# Design review: a nanobody against a bacterial BolA family transcriptional regulator

The target was a bacterial BolA family transcriptional regulator.

Target sequence: MNPAEIVSMIQNEIPDAEVHPEGEGCNFKITVLSSEFAGKTMLQQHQRVNKILAPSLASGALHAVTLVTRTPA

Starting nanobody, numbered sequentially rather than by an antibody scheme: EVKLVESGGGLVQPGGSLRLSCAASGFTFSKYWMAWYRQTPGKQRDLVADIDSDGNANYGDSVKGRFTISRDNTKNTVYLQMNSLKPEDTAVYYCTAAYEKGGEMTMFSRSWGQGTQVTVSS

Co-folded model of the target and the binder:
């Protein structure tokens, strides 16, 4: 799975998201910044992105994904 | 090797209760975030409930107050107690695990179980 596909998948559901995928092949660290994360716990933030990526993890297009979620500065 | 096995699903009448179990092996269970998702026909998987390594739980809006997630680190098992079941709770329920450290959550493609069917109908 390429980084551009990861960015598109996330931005399709979170249009204002700033997405920074790092990695290669099927193993990525993905940093997602969005103002929608304000007021949410880290767990809620991770779940929001996790729901978007879950089909790709289930299919094996993504093998390992590390998520970091933040609000914009 | 991560292995998750769901059980406890079945057919139940509206208003009934079920307790789902997810037996885990192949990782240090006590250090992992655990979650239940469900999938209805024609829909994406929805988060039902999750519980972090410290026992802090979070719930989806449609199940809040009716479902309780818990974990037993001595049995490497996470549970979902489902009360006041409704027909809209009918779905395949999946267990998953992720490693959480320092504000990062790592998910693996092999950290999903096979699912257990829950059917709520009169």
């Amino acid at each position: 799975m390429n980084p551009a596909e990861i960015v598109s998948m996330i931005q399709n559901e979170i249009p204002d998201a700033e997405v920074h995928p790092e990695g290669e092949g099927c193993n990525f660290k993905i940093t997602v910044l969005s103002s929608e994360f304000a007021g949410k716990t880290m767990l809620q933030q991770h779940q929001r992105v996790n729901k978007i990526l879950a089909p790709s993890l289930a299919s094996g297009a993504l093998h390992a994904v590390t998520l970091v979620t933040r609000t914009p500065a | 090797e991560v292995k998750l096995v769901e059980s406890g699903g079945g057919l139940v009448q509206p208003g009934g209760s079920l307790r789902l179990s997810c037996a885990a092996s192949g990782f240090t269970f006590s250090k992992y975030w655990m979650a239940w998702y469900r999938q209805t026909p024609g829909k994406q998987r929805d988060l039902v409930a999750d519980i972090d390594s410290d026992g802090n739980a979070n719930y989806g809006d449609s199940v809040k107050g009716r479902f309780t997630i818990s974990r037993d680190n001595t049995k490497n098992t996470v549970y979902l107690q489902m009360n006041s079941l409704k027909p809209e709770d009918t779905a395949v329920y999946y267990c998953t695990a992720a490693y959480e450290k320092g504000g990062e959550m790592t998910m693996f493609s092999r950290s999903w179980g096979q699912g257990t069917q829950v059917t709520v109908s009169s």

All structures and binding effects here were model predictions, and experiments might show otherwise.

## 1. Thr106 to Asn

Binder Thr106 to Asn, in CDR3: predicted to be a worse binder than the starting design. Neither version could be placed reliably on the target, so no contacts explained the difference. The starting design remained the template, the best design so far.

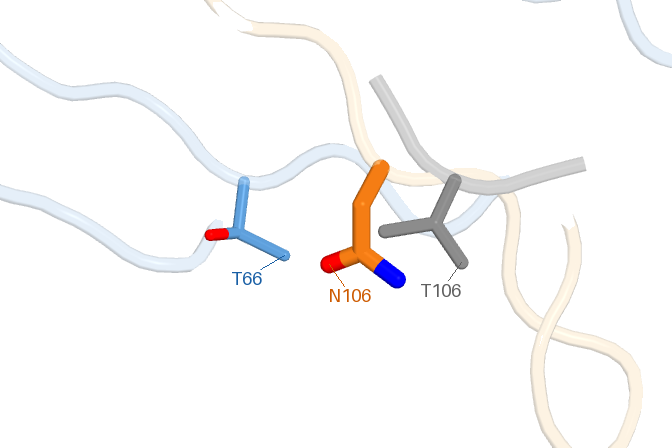
Thr106 to Asn near target Thr66, with the old binder laid onto the new pose (old side chain gray, new orange, target residues blue). Each close-up shows one of several predicted models, with close polar atoms joined by dashes; the description keeps to bonds found in a majority of the models.

## 2. Ser109 to Thr

With the template as the baseline, binder Ser109 to Thr lowered predicted affinity. The substitution added a methyl branch in CDR3, but the binding mode stayed uncertain and offered no explanation. Ser109 was kept.

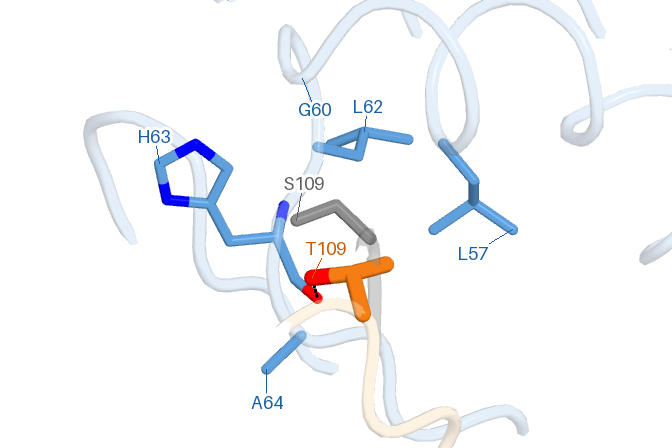
Ser109 to Thr, with target Leu57, Gly60, Leu62, His63 and Ala64.

## 3. Asn58 to Leu

The binder's Asn58 to Leu variant was expected to bind more tightly than the template. A well-defined complex emerged, with this CDR2 leucine resting against target helix residues Leu43, Gln44 and Gln47. A nonpolar side chain plausibly suited the target's leucine and glutamine methylenes better than an amide did. This design became the template.

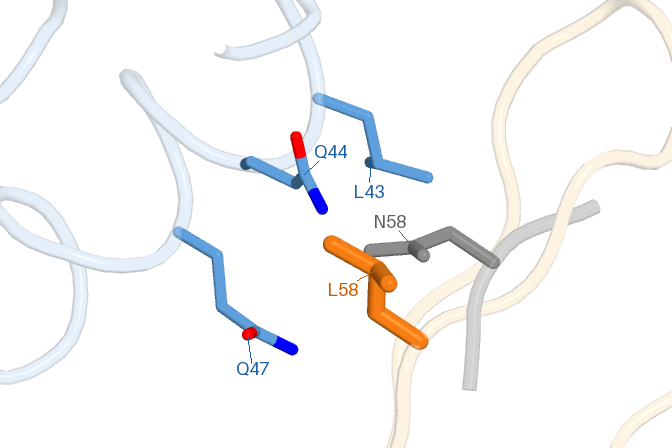
Asn58 to Leu, with target Leu43, Gln44 and Gln47.

## 4. Asp52 to Ser

Binder Asp52 to Ser, in CDR2: probably a worse binder, as modelled. The aspartate had only grazed target Leu43, yet the serine variant had no dependable placement. So faint a contact did not explain the loss, and Asp52 stayed.

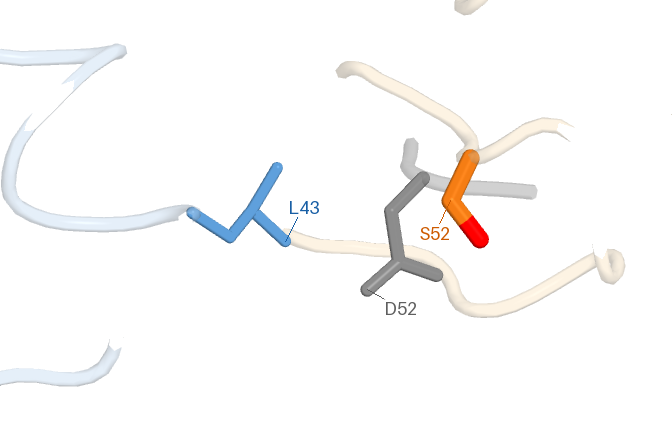
Asp52 to Ser, with target Leu43.

## 5. Asp52 to Met

Relative to the template, binder Asp52 to Met reduced computed affinity. Methionine offered a nonpolar partner for target Leu43, but the binding mode again became uncertain. Since small polar and longer nonpolar replacements both fared worse, the retained aspartate may have supported the shape of CDR2.

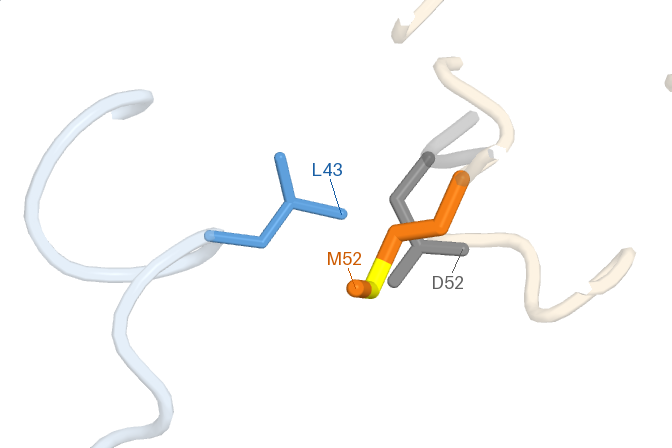
Asp52 to Met, with target Leu43.

## 6. Trp33 to Ile and Met107 to Ile

A binder carrying Trp33 to Ile and Met107 to Ile was expected to bind more weakly than the template. In CDR1, Trp33 had covered target Met42, Leu43 and His46. In CDR3, Met107 had contacted target Asn50, Leu57 and Val65, with a backbone hydrogen bond to that valine.

The variant could not be positioned reliably and was dropped. Shorter, beta-branched isoleucine may have fitted either site poorly, but the effects were not separated.

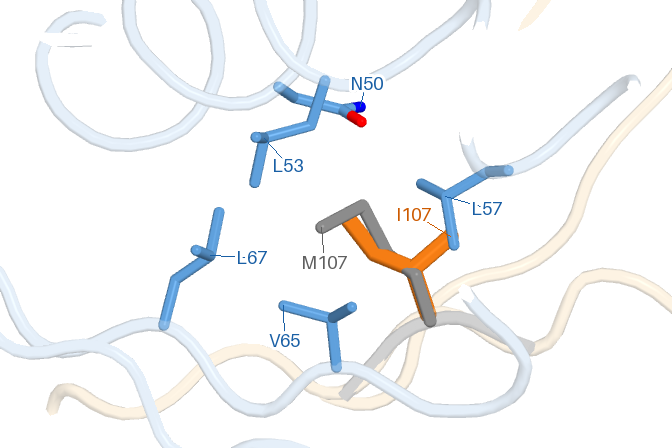
Met107 to Ile, with target Asn50, Leu53, Leu57, Val65 and Leu67.

## 7. Leu58 to Thr and Phe108 to Met

Binder Leu58 to Thr with Phe108 to Met: predicted to be a poorer binder. Leu58 had rested on target Leu43, Gln44 and Gln47, and CDR3's Phe108 on target Ala64. The complex became ill-defined, perhaps through lost nonpolar surface at either site, and the template stood.

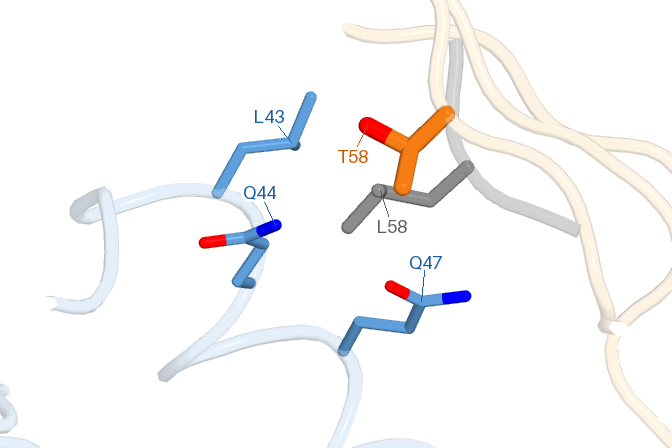
Leu58 to Thr, with target Leu43, Gln44 and Gln47.

## 8. Met105 to Leu and Phe108 to Trp

Against the template, binder Met105 to Leu with Phe108 to Trp greatly raised predicted affinity. Leu105 preserved methionine's contact with target His46 and its backbone hydrogen bond with target Leu67. Trp108, like phenylalanine, lay against target Ala64.

Nearby, binder Ser109 gained a hydrogen bond to the backbone of target His63. The pair may have seated CDR3 better along the target strand, though neither substitution could be credited alone. Both were carried forward.

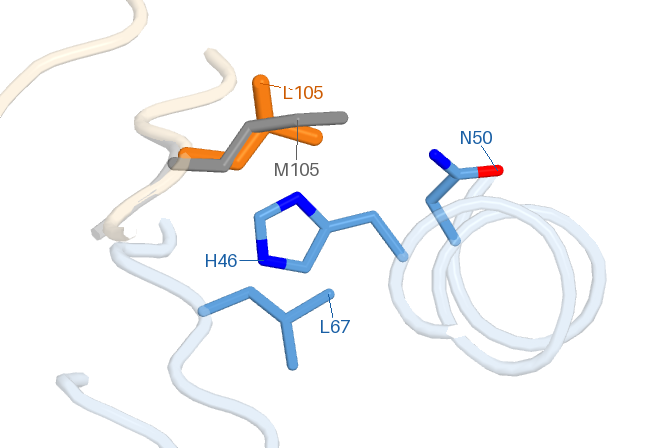
Met105 to Leu, with target His46, Asn50 and Leu67.

## 9. Glu104 to Leu and Leu105 to Gln

With Glu104 to Leu and Leu105 to Gln, the binder was expected to bind far more weakly than the template. Glu104 had formed a salt bridge with target Lys29 and lain across target Thr66 and Val68, while Leu105 had engaged target His46 and Leu67.

No trustworthy binding mode remained. Removing the charge, making position 105 polar, or both could have been responsible, and neither substitution was kept.

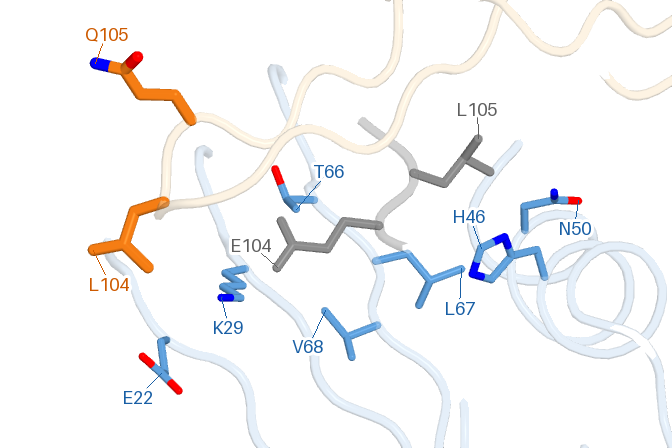
Glu104 to Leu and Leu105 to Gln laid onto the earlier pose, with target residues including Lys29, His46, Thr66, Leu67 and Val68.

## 10. Gly103 to Asp

Binder Gly103 to Asp, in CDR3: probably a better binder, by prediction. Glycine had offered only a backbone hydrogen bond to target His46. Aspartate kept it, adding contact with target Met42 and a salt bridge with target Arg70. Pairing with that positive charge likely helped, and this design became the template.

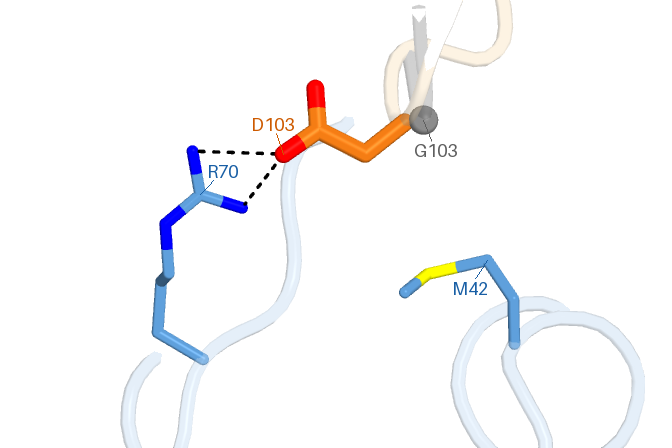
Gly103 to Asp, with target Met42 and Arg70.

## 11. Tyr59 to Ser

With the template as the baseline, binder Tyr59 to Ser sharply lowered predicted affinity. Both CDR2 residues merely brushed target Gln47, so the local contact explained little.

Elsewhere, binder Asp46 gained a salt bridge with target Lys51, but binder Asp103 lost its hydrogen bond to target His46, and binder Asp52 and Trp112 lost their packing against target Leu43 and Ala54, respectively. Tyr59, which was retained, may have steadied the interface indirectly.

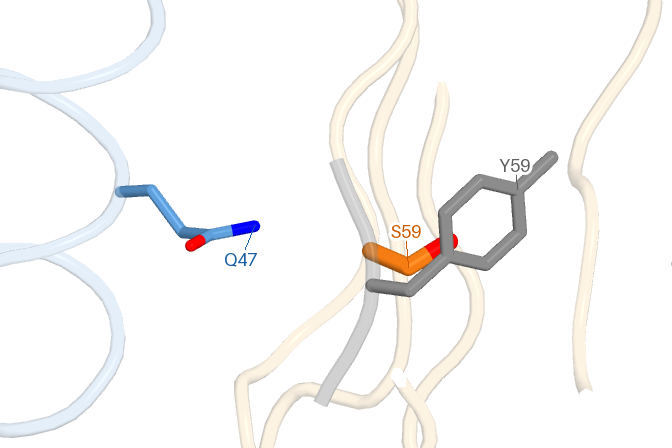
Tyr59 to Ser, with target Gln47.

## 12. Leu58 to Phe

The binder's Leu58 to Phe variant was expected to bind much more weakly than the template. Where leucine had met target Leu43, Gln44 and Gln47, phenylalanine made no lasting contact. Binder Trp33, Leu47 and Asp103 also lost packing, suggesting that the bulky ring disturbed the wider fit. Leu58 stayed.

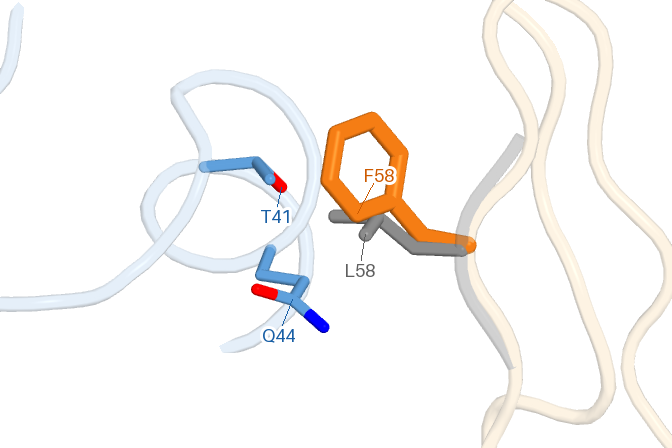
Leu58 to Phe near target Thr41 and Gln44, with the old binder laid onto the new pose.

## 13. Leu58 to Ala

Binder Leu58 to Ala: predicted to be a far worse binder. Alanine reached target Leu43 but no longer Gln44 or Gln47, and was presumably too short. Binder Asp52 also lost its packing, and binder Asp103 its hydrogen bond to target His46. The template was unchanged.

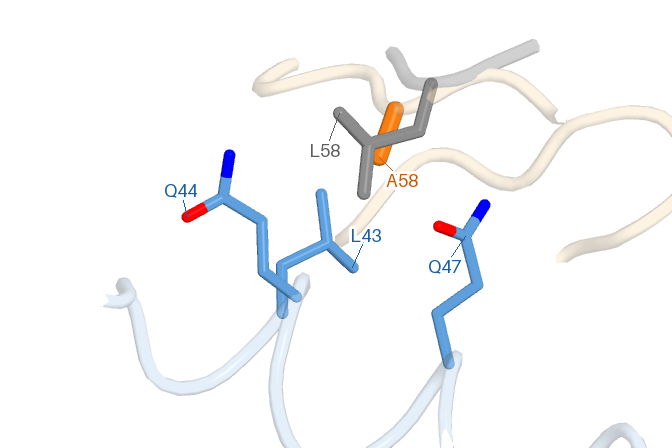
Leu58 to Ala, with target Leu43, Gln44 and Gln47.

## 14. Trp33 to Gln and Asp50 to Trp

Relative to the template, binder Trp33 to Gln with Asp50 to Trp greatly reduced computed affinity. Trp33 had by now settled against target Asn50, whereas glutamine only skimmed target Leu43 and Gln47. In CDR2, Trp50 contacted those same target residues but lacked aspartate's hydrogen bond to Gln47.

Binder Leu47 also came away from target Lys51. Lost packing or lost hydrogen bonding could have mattered, and the pair was discarded.

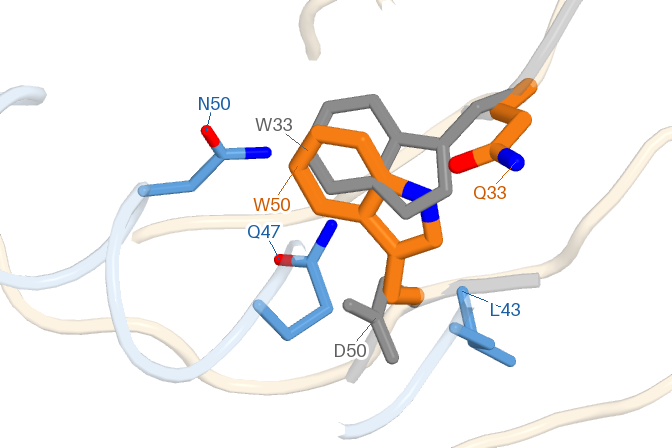
Trp33 to Gln and Asp50 to Trp, with target Leu43, Gln47 and Asn50.

## 15. Leu58 to Asp and Leu105 to Val

A binder with Leu58 to Asp and Leu105 to Val was expected to bind less tightly than the template. Asp58 retained target Leu43 and Gln47 but lost Gln44, while Val105 preserved leucine's contacts. Binder Trp33 shifted from target Asn50 to Met42, Leu43 and His46, and binder Asp52 and Asp103 lost packing.

A charge beside target Leu43 may have been costly, although valine's contribution was not isolated. Neither substitution was adopted.

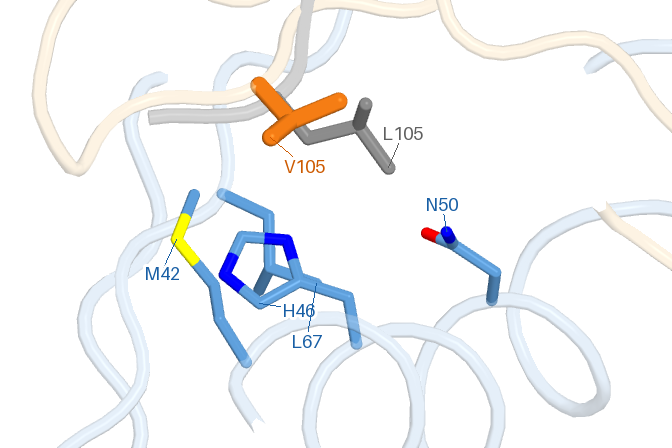
Leu105 to Val, with target Met42, His46, Asn50 and Leu67.

## 16. Trp33 to Tyr and Leu58 to Asn

Binder Trp33 to Tyr with Leu58 to Asn: probably a much worse binder, as modelled. Tyr33 met target Leu43 instead of Asn50, and binder Asn58 kept only target Leu43. Binder Asp103 lost its hydrogen bond to target His46. Either replacement may have covered the helix less well, so the template stood.

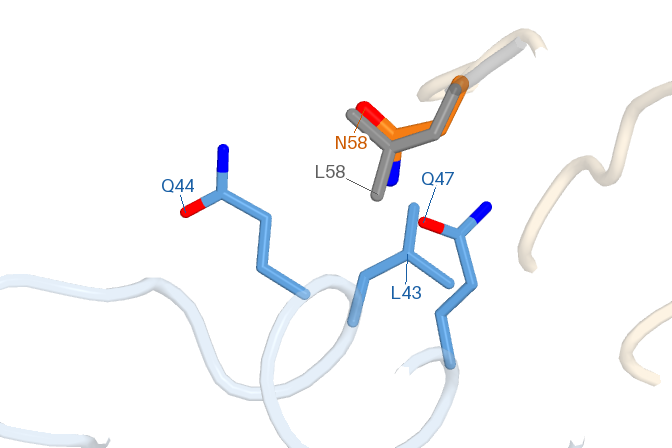
Leu58 to Asn, with target Leu43, Gln44 and Gln47.

## 17. Leu58 to His

Against the template, binder Leu58 to His steeply lowered predicted affinity. Histidine made only glancing contact with target Leu43 and Gln47. Binder Trp33 moved from target Asn50 to Leu43, and binder Leu47 and Asp50 lost packing. A flat, polar ring apparently could not reproduce the fit of leucine, which was kept.

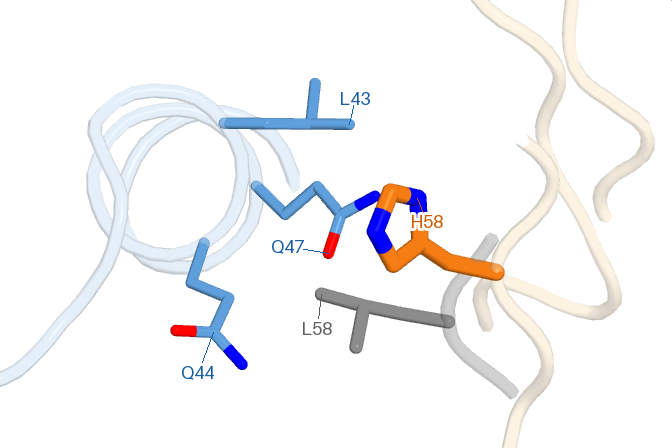
Leu58 to His, with target Leu43, Gln44 and Gln47.

## Overall best design

Design 10 was the best, with far stronger predicted binding than the starting nanobody. It carried Asn58 to Leu, Gly103 to Asp, Met105 to Leu and Phe108 to Trp, and its modelled interface was well defined.

Final sequence: EVKLVESGGGLVQPGGSLRLSCAASGFTFSKYWMAWYRQTPGKQRDLVADIDSDGNALYGDSVKGRFTISRDNTKNTVYLQMNSLKPEDTAVYYCTAAYEKGDELTMWSRSWGQGTQVTVSS

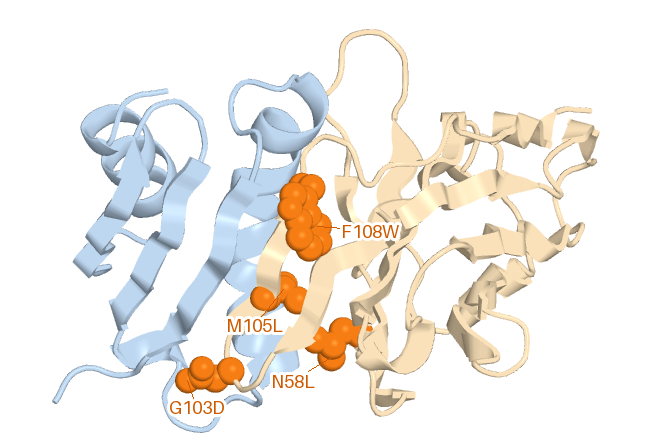
The final complex, with the target pale blue, the binder pale orange and side chains differing from the start as orange spheres.

## What this target wants from a binder

The predictions favored a CDR3 running alongside the target strand, with binder Leu105, Met107 and Ser109 bonded backbone to backbone with target Leu67, Val65 and His63, respectively. Acidic side chains at binder positions 103 and 104 complemented target Arg70 and Lys29. Hydrophobic residues suited binder positions 105, 107 and 108, though the gain from Leu105 and Trp108 was seen only jointly.

On the target's helical face, the clearest preference was for leucine at binder position 58, where smaller, aromatic and polar alternatives fared worse. Binder Trp33 covered target Asn50, binder Asp50 hydrogen-bonded to target Gln47, and binder framework residues Tyr37, Gln44, Arg45, Leu47 and Trp112 extended the packing.

The predictions argued against the replacements tried at binder Asp52 and Tyr59, despite their modest contacts. Changes at binder Trp33, Asp50, Glu104 and Met107 also looked best avoided, although that evidence came only from paired substitutions.